Scientist: What surface does the binder cover on this target, a shikimate kinase from a marine sediment metagenome?

The target sequence is: MVISAFCGTGKSYLCEQSFDLKYIEFECWKYDQSEFPSNYVTDVLSRIGEVDIIFVSTNPMSLNLLIKSGVKVILIYPELQLKDEYLSRYINRCSSYDFIKTLSTYWEIWIRESMANKSCQHVVLTQGQYISDVLSQFIKESK

The starting design, a 78-residue minibinder, is: MSERERFLEELRRRYLEFLESRERRRRAGFELNDPEDFLWAEAMALGLAGAFGFPSSELYDEMRKIMSEVYKEVRRRR

A model of the two together, with the target as the first chain:
Amino acid sequence: MVISAFCGTGKSYLCEQSFDLKYIEFECWKYDQSEFPSNYVTDVLSRIGEVDIIFVSTNPMSLNLLIKSGVKVILIYPELQLKDEYLSRYINRCSSYDFIKTLSTYWEIWIRESMANKSCQHVVLTQGQYISDVLSQFIKESK
Amino acid sequence: MSERERFLEELRRRYLEFLESRERRRRAGFELNDPEDFLWAEAMALGLAGAFGFPSSELYDEMRKIMSEVYKEVRRRR
């Protein structure tokens, strides 16, 4: 299962609570930006099938190349109106001022980018929801 | 010059400035925060496309080509 999850949806909590699930997370900033996104996508493809969940970036350029490479990705992101709830999540986990400022400044652009994607299954989180609240649906479907 | 060409030219300028600013911070002894820096750069690029009136999805390949070229240029100057 390959999941692209928006910041603050609860990836870390899910992984801490799921003792039987194996996962890998691929972060864009760790890759040589002169060869990005192809180097990122190549690495993701090499690890498909090795774990239960692969977390990929929300970066649209790497996501687009993954989709073109035949990867089925599930997009998990919040409803557009949940900005204040998510900013509170970031503050409560002690995110930096610059991170919070970036997410606040570009919130609508980010969410609308996900909403406009026509190539992936969408899971839109409502008020108070985390990935863990919806994961059982996708575990059943992946089997 | 077309609006598309103006957008791509402005993206090149802004990404170059971003990378040069990172180099100045590194030389001044600041610890760089790559997760936040590159998240910001991505958001800047998408926001810029929107400001010029483009759906960013139409230009992903061209945007990455420019950003990769600029990254190589700054790295070469190190």

Colleague: It covers a largely nonpolar patch including target Trp29, Pro60, Met61, Phe99 and Trp110, plus the polar loop around Ser34, using its second and third helices. Every structure and outcome here is a computed prediction, with no assay behind it. Each step alters the incumbent, the best binder so far, and is kept only if it does better.

Scientist: What is the expected outcome of Glu42→Ser?

Colleague: Binding is likely much impaired. In the binder's second helix, Glu42 hydrogen-bonds to target Asn59 and lies against Pro60 and Trp110. Serine is probably too short to do this, though the variant has no reliable placement to inspect.

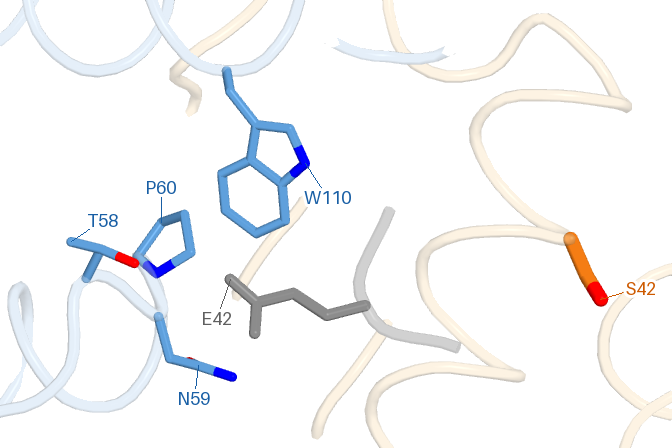
Glu42→Ser overlaid on the earlier pose near target Asn59, Pro60 and Trp110, with the old side chain gray, the new orange and target residues blue. Each close-up shows one of several predicted models, with close polar atoms joined by dashes; a bond that most other predictions lack is treated as absent in the text.

Scientist: How would Ser68→Arg, in the third helix, change engagement?

Colleague: It is predicted to weaken it greatly. Serine hydrogen-bonds to the backbone of target Gln33. Arginine bonds to the Ser34 backbone instead and forms a salt bridge with Glu35, while binder Met63 loses target Met61. Perhaps its bulk disturbs the helix's seating more than the charge pair repays.

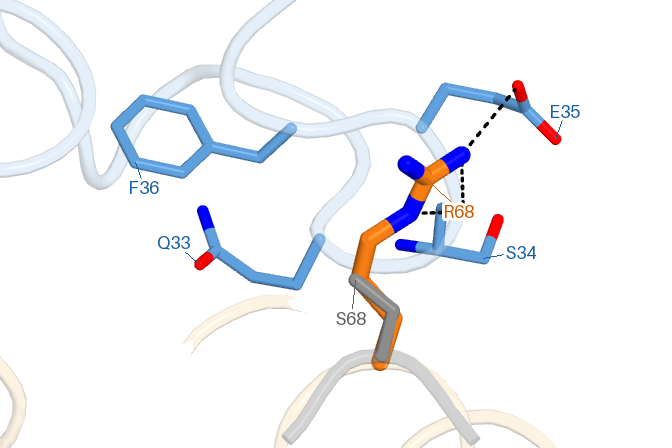
Ser68→Arg beside target Gln33, Ser34, Glu35 and Phe36.

Scientist: Does Glu36→Asn outperform the incumbent?

Colleague: No, it is predicted to underperform badly. Glu36, in the second helix, hydrogen-bonds to target Ser96 and touches Phe99, though it sits near the like-charged Asp98. The variant cannot be placed with confidence, so contacts don't explain the loss.

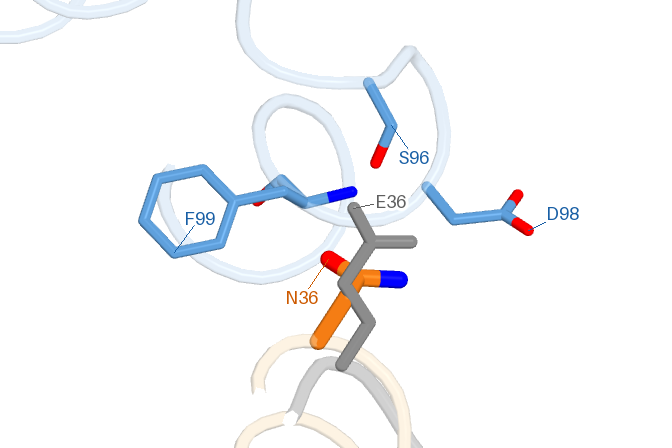
Glu36→Asn near target Ser96, Asp98 and Phe99.

Scientist: Does Ala43→Leu leave binding intact?

Colleague: No, the prediction is severe impairment. This second-helix alanine nestles against target Tyr106 and Trp110. No dependable pose emerges with leucine, which may need more room than those rings allow.

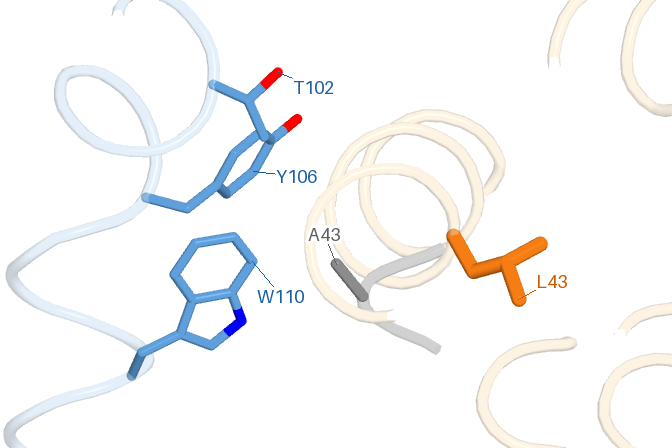
Ala43→Leu near target Thr102, Tyr106 and Trp110.

Scientist: Does Tyr71→Ala improve recognition?

Colleague: No, predicted recognition worsens sharply. Both side chains touch target Gln33 and Ser34 from the third helix, but a methyl group covers far less than a ring. Despite some new contacts elsewhere, binder Arg64 loses its hydrogen bonds to the target backbone, suggesting that tyrosine steadies this region.

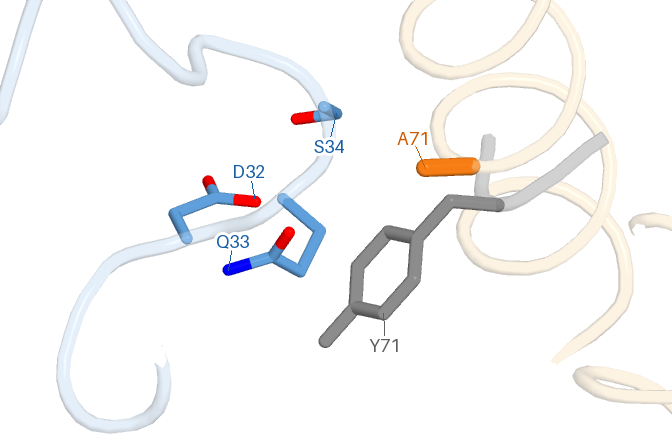
Tyr71→Ala beside target Asp32, Gln33 and Ser34.

Scientist: Say we put in Pro35→Lys. Gain, loss or no real change?

Colleague: A predicted gain, making this the incumbent. Early in the second helix, lysine rests against target Trp29 as proline did. Binder Asp34 loses Trp29, but binder Phe38 gains target Cys28, and binder Glu36 gains target Asp98 and a hydrogen bond to the Phe99 backbone. Removing proline's rigidity may let the helix settle, and positive charge may suit the acidic surroundings.

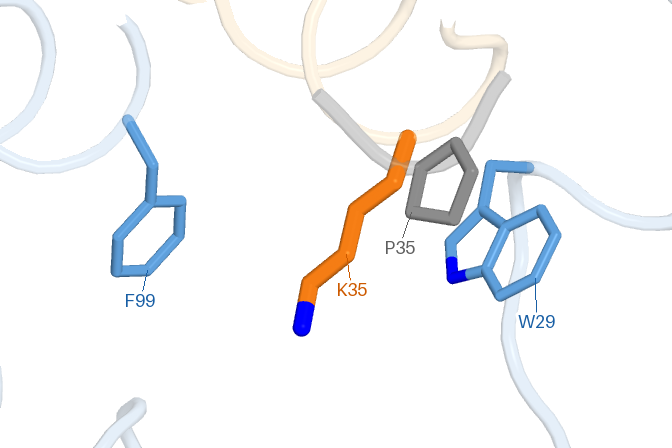
Pro35→Lys beside target Trp29 and Phe99.

Scientist: What should we expect from Ala43→Phe against this incumbent?

Colleague: Binding is likely far poorer. The ring keeps target Trp110 and reaches Thr102 and Leu103, but gives up Tyr106. The contacts that binder Glu36 and Phe38 just gained also vanish. Together with leucine's result, this suggests a space that suits only a small side chain.

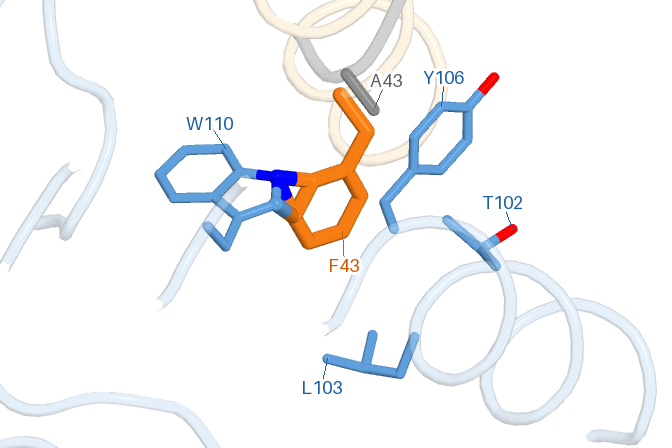
Ala43→Phe among target Thr102, Leu103, Tyr106 and Trp110.

Scientist: What does Arg64→Asp do to engagement?

Colleague: It weakens in the prediction. From the third helix, arginine hydrogen-bonds to the backbone of target Gln33 and Phe36 and lies along Phe36, Pro37 and Met61. Aspartate retains only Pro37. It is short and cannot donate hydrogen bonds to backbone carbonyls, which plausibly explains the decline.

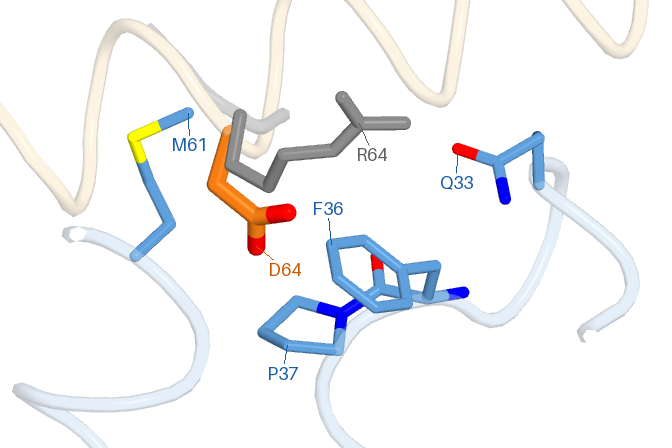
Arg64→Asp near target Gln33, Phe36, Pro37 and Met61.

Scientist: Would Leu46→Trp beat the incumbent?

Colleague: No, it is computed to fall far behind. In the incumbent's second helix, leucine fits among target Pro60, Ile109 and Glu113. Tryptophan touches Pro60 and Met61 instead, and binder Glu36 loses target Asp98 and Phe99. The large ring seems a poor fit for leucine's niche.

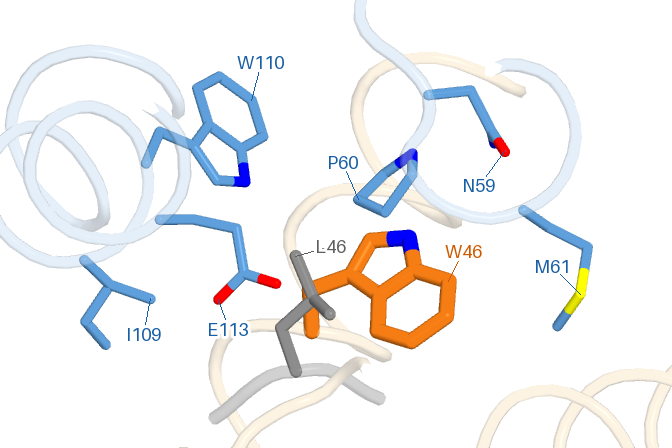
Leu46→Trp among target Pro60, Met61, Ile109 and Glu113.

Scientist: Is binding preserved with Phe38→Leu?

Colleague: No, predicted binding suffers greatly. This second-helix ring spans target Cys28, Trp29, Gln33, Phe36 and Asn59, whereas leucine reaches only Cys28 and Trp29. Being hydrophobic is apparently not enough, and the ring's breadth seems to matter.

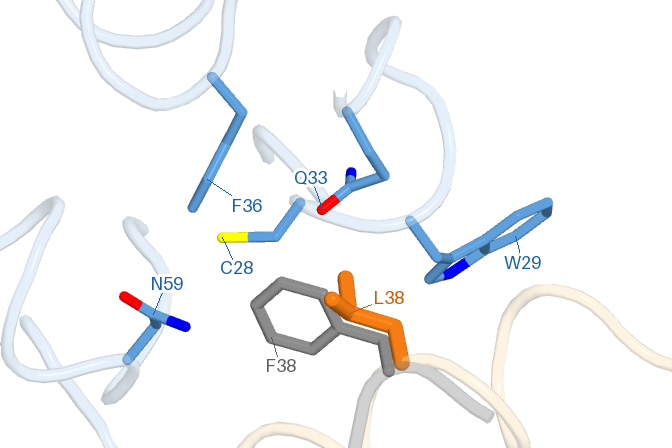
Phe38→Leu among target Cys28, Trp29, Gln33, Phe36 and Asn59.

Scientist: Is the target better recognized with Asp61→His?

Colleague: No, recognition is expected to be much worse. In the incumbent's third helix, Asp61 forms a salt bridge with target Lys68. Histidine, usually neutral, only grazes target Asn64 and Lys68, and binder Leu39 loses target Trp110. The missing negative charge is a likely cause.

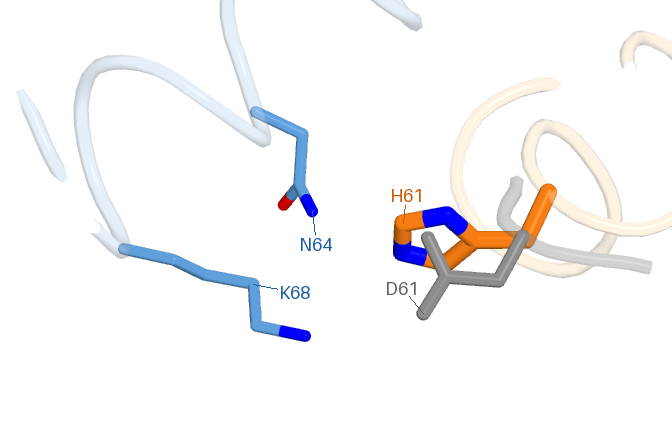
Asp61→His near target Asn64 and Lys68.

Scientist: Suppose we introduce Tyr71→Asn. Gain, loss or neither?

Colleague: A large predicted loss. Asparagine leaves target Gln33 and Ser34 without finding a lasting partner. The binder shifts, its Lys35 pairing with target Glu27 and its Trp40 meeting Asp98 and Thr102. As with alanine, a smaller side chain seems unable to replace the ring's hold on the loop.

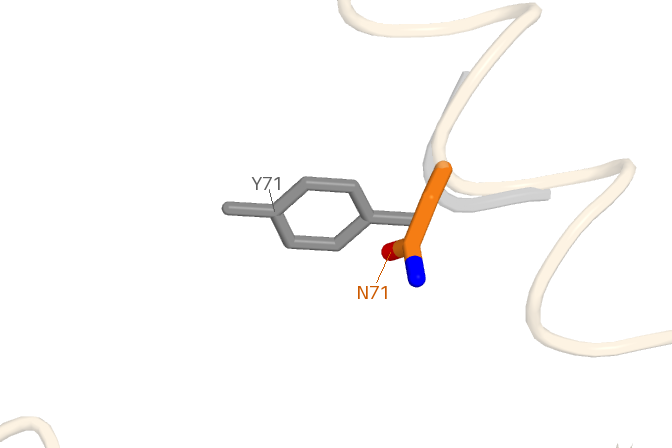
Tyr71→Asn with the old binder overlaid on the new pose, and no target residue near enough to draw.

Scientist: What is the forecast for Asp61→Ser?

Colleague: Binding is likely much impaired. The salt bridge to target Lys68 disappears, serine keeps no regular contact, and binder Leu46 loses target Ile109 and Glu113. A small polar residue does poorly just as histidine does, again pointing to charge.

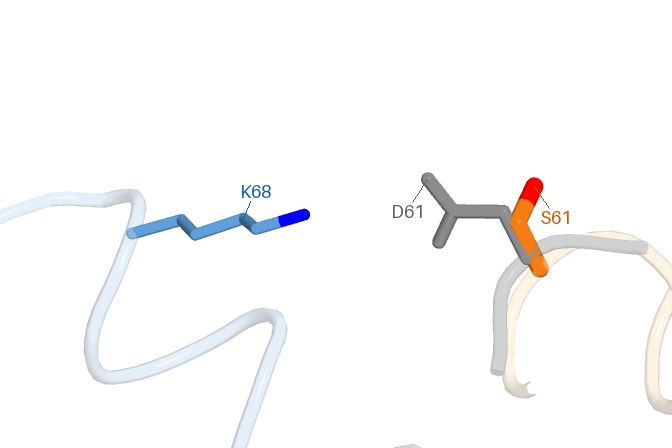
Asp61→Ser near target Lys68.

Scientist: How would Glu36→Asn change engagement with binder Lys35 in place?

Colleague: It is predicted to strengthen it, so this becomes the incumbent. Asparagine gives up target Ser96 and Phe99, stays against Asp98 and hydrogen-bonds to Thr102. A neutral amide plausibly relieves repulsion from Asp98. Yet this replacement fared far worse beside binder Pro35, so any benefit depends on the neighbor, perhaps through how the helix sits.

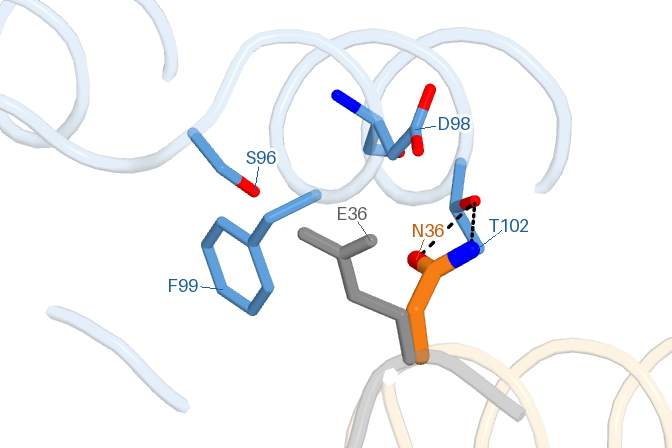
Glu36→Asn among target Ser96, Asp98, Phe99 and Thr102.

Scientist: Does Leu46→Ala do better than this incumbent?

Colleague: No, it is predicted to do far worse. Alanine loses target Pro60, Ile109 and Glu113 and merely brushes Trp110, while binder Asn36 loses target Asp98 and Thr102. Alanine probably underfills the space that tryptophan overfills.

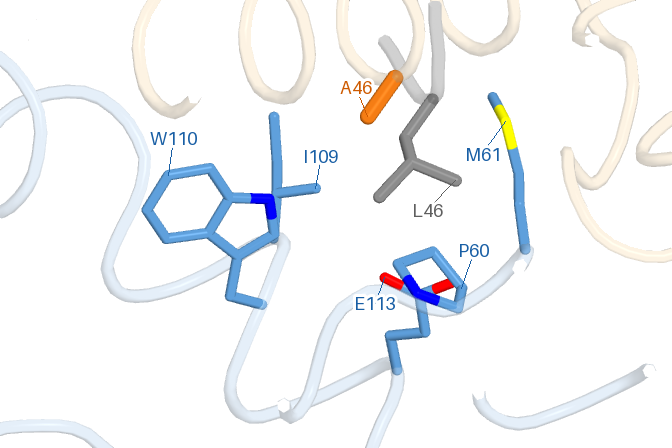
Leu46→Ala near target Pro60, Ile109, Trp110 and Glu113.

Scientist: Does binding hold up with Trp40→Tyr?

Colleague: Yes, predicted binding is essentially untouched, and the incumbent stays. Either ring leans from the second helix against target Tyr106, so the two appear interchangeable here.

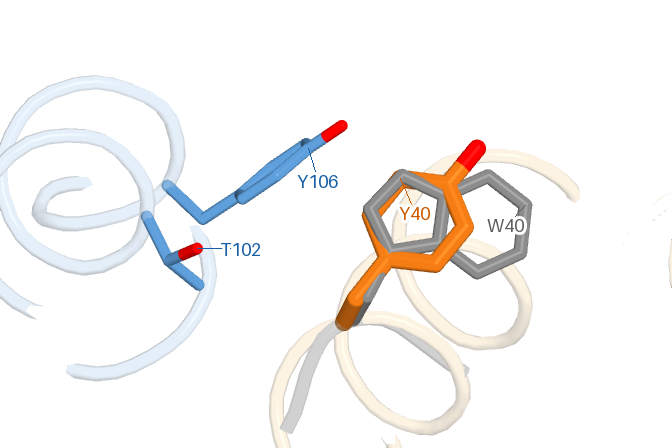
Trp40→Tyr near target Thr102 and Tyr106.

Scientist: Which design is best overall?

Colleague: The one carrying Pro35→Lys + Glu36→Asn. It is predicted to bind better than the start, with a confidently modelled interface.

Its sequence is: MSERERFLEELRRRYLEFLESRERRRRAGFELNDKNDFLWAEAMALGLAGAFGFPSSELYDEMRKIMSEVYKEVRRRR

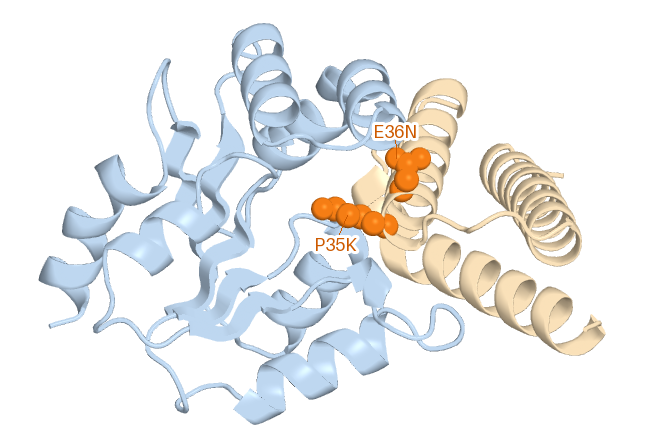
The final complex, with the target pale blue, the binder pale orange and the side chains changed by Pro35→Lys + Glu36→Asn as orange spheres.

Scientist: So what does this target want from a binder?

Colleague: On the binder's second helix, the predictions favor closely matched sizes: broad Phe38 near target Trp29, tiny Ala43 against target Tyr106 and Trp110, and medium-sized Leu46 by target Pro60 and Ile109. Binder Glu42 supplies the reach to hydrogen-bond with target Asn59, and position 40 accepts tryptophan or tyrosine. Binder Lys35 is favored beside target Trp29, and neutral Asn36 beside target Asp98, but the asparagine is favored only with that lysine present.

On the third helix, they favor acidic Asp61 opposite target Lys68, with long Arg64 and compact Ser68 bonding to the target loop's backbone and aromatic Tyr71 covering that loop. Binder Tyr60 and Arg75 also contact the target, but no step tests them.

The predictions argue against enlarging binder positions 43 or 68, shrinking 38, 42 or 71, resizing 46, neutralizing 61 or putting a short acid at 64. They also caution that an added salt bridge can accompany a worse design, and that a replacement's value can reverse when its neighbor changes.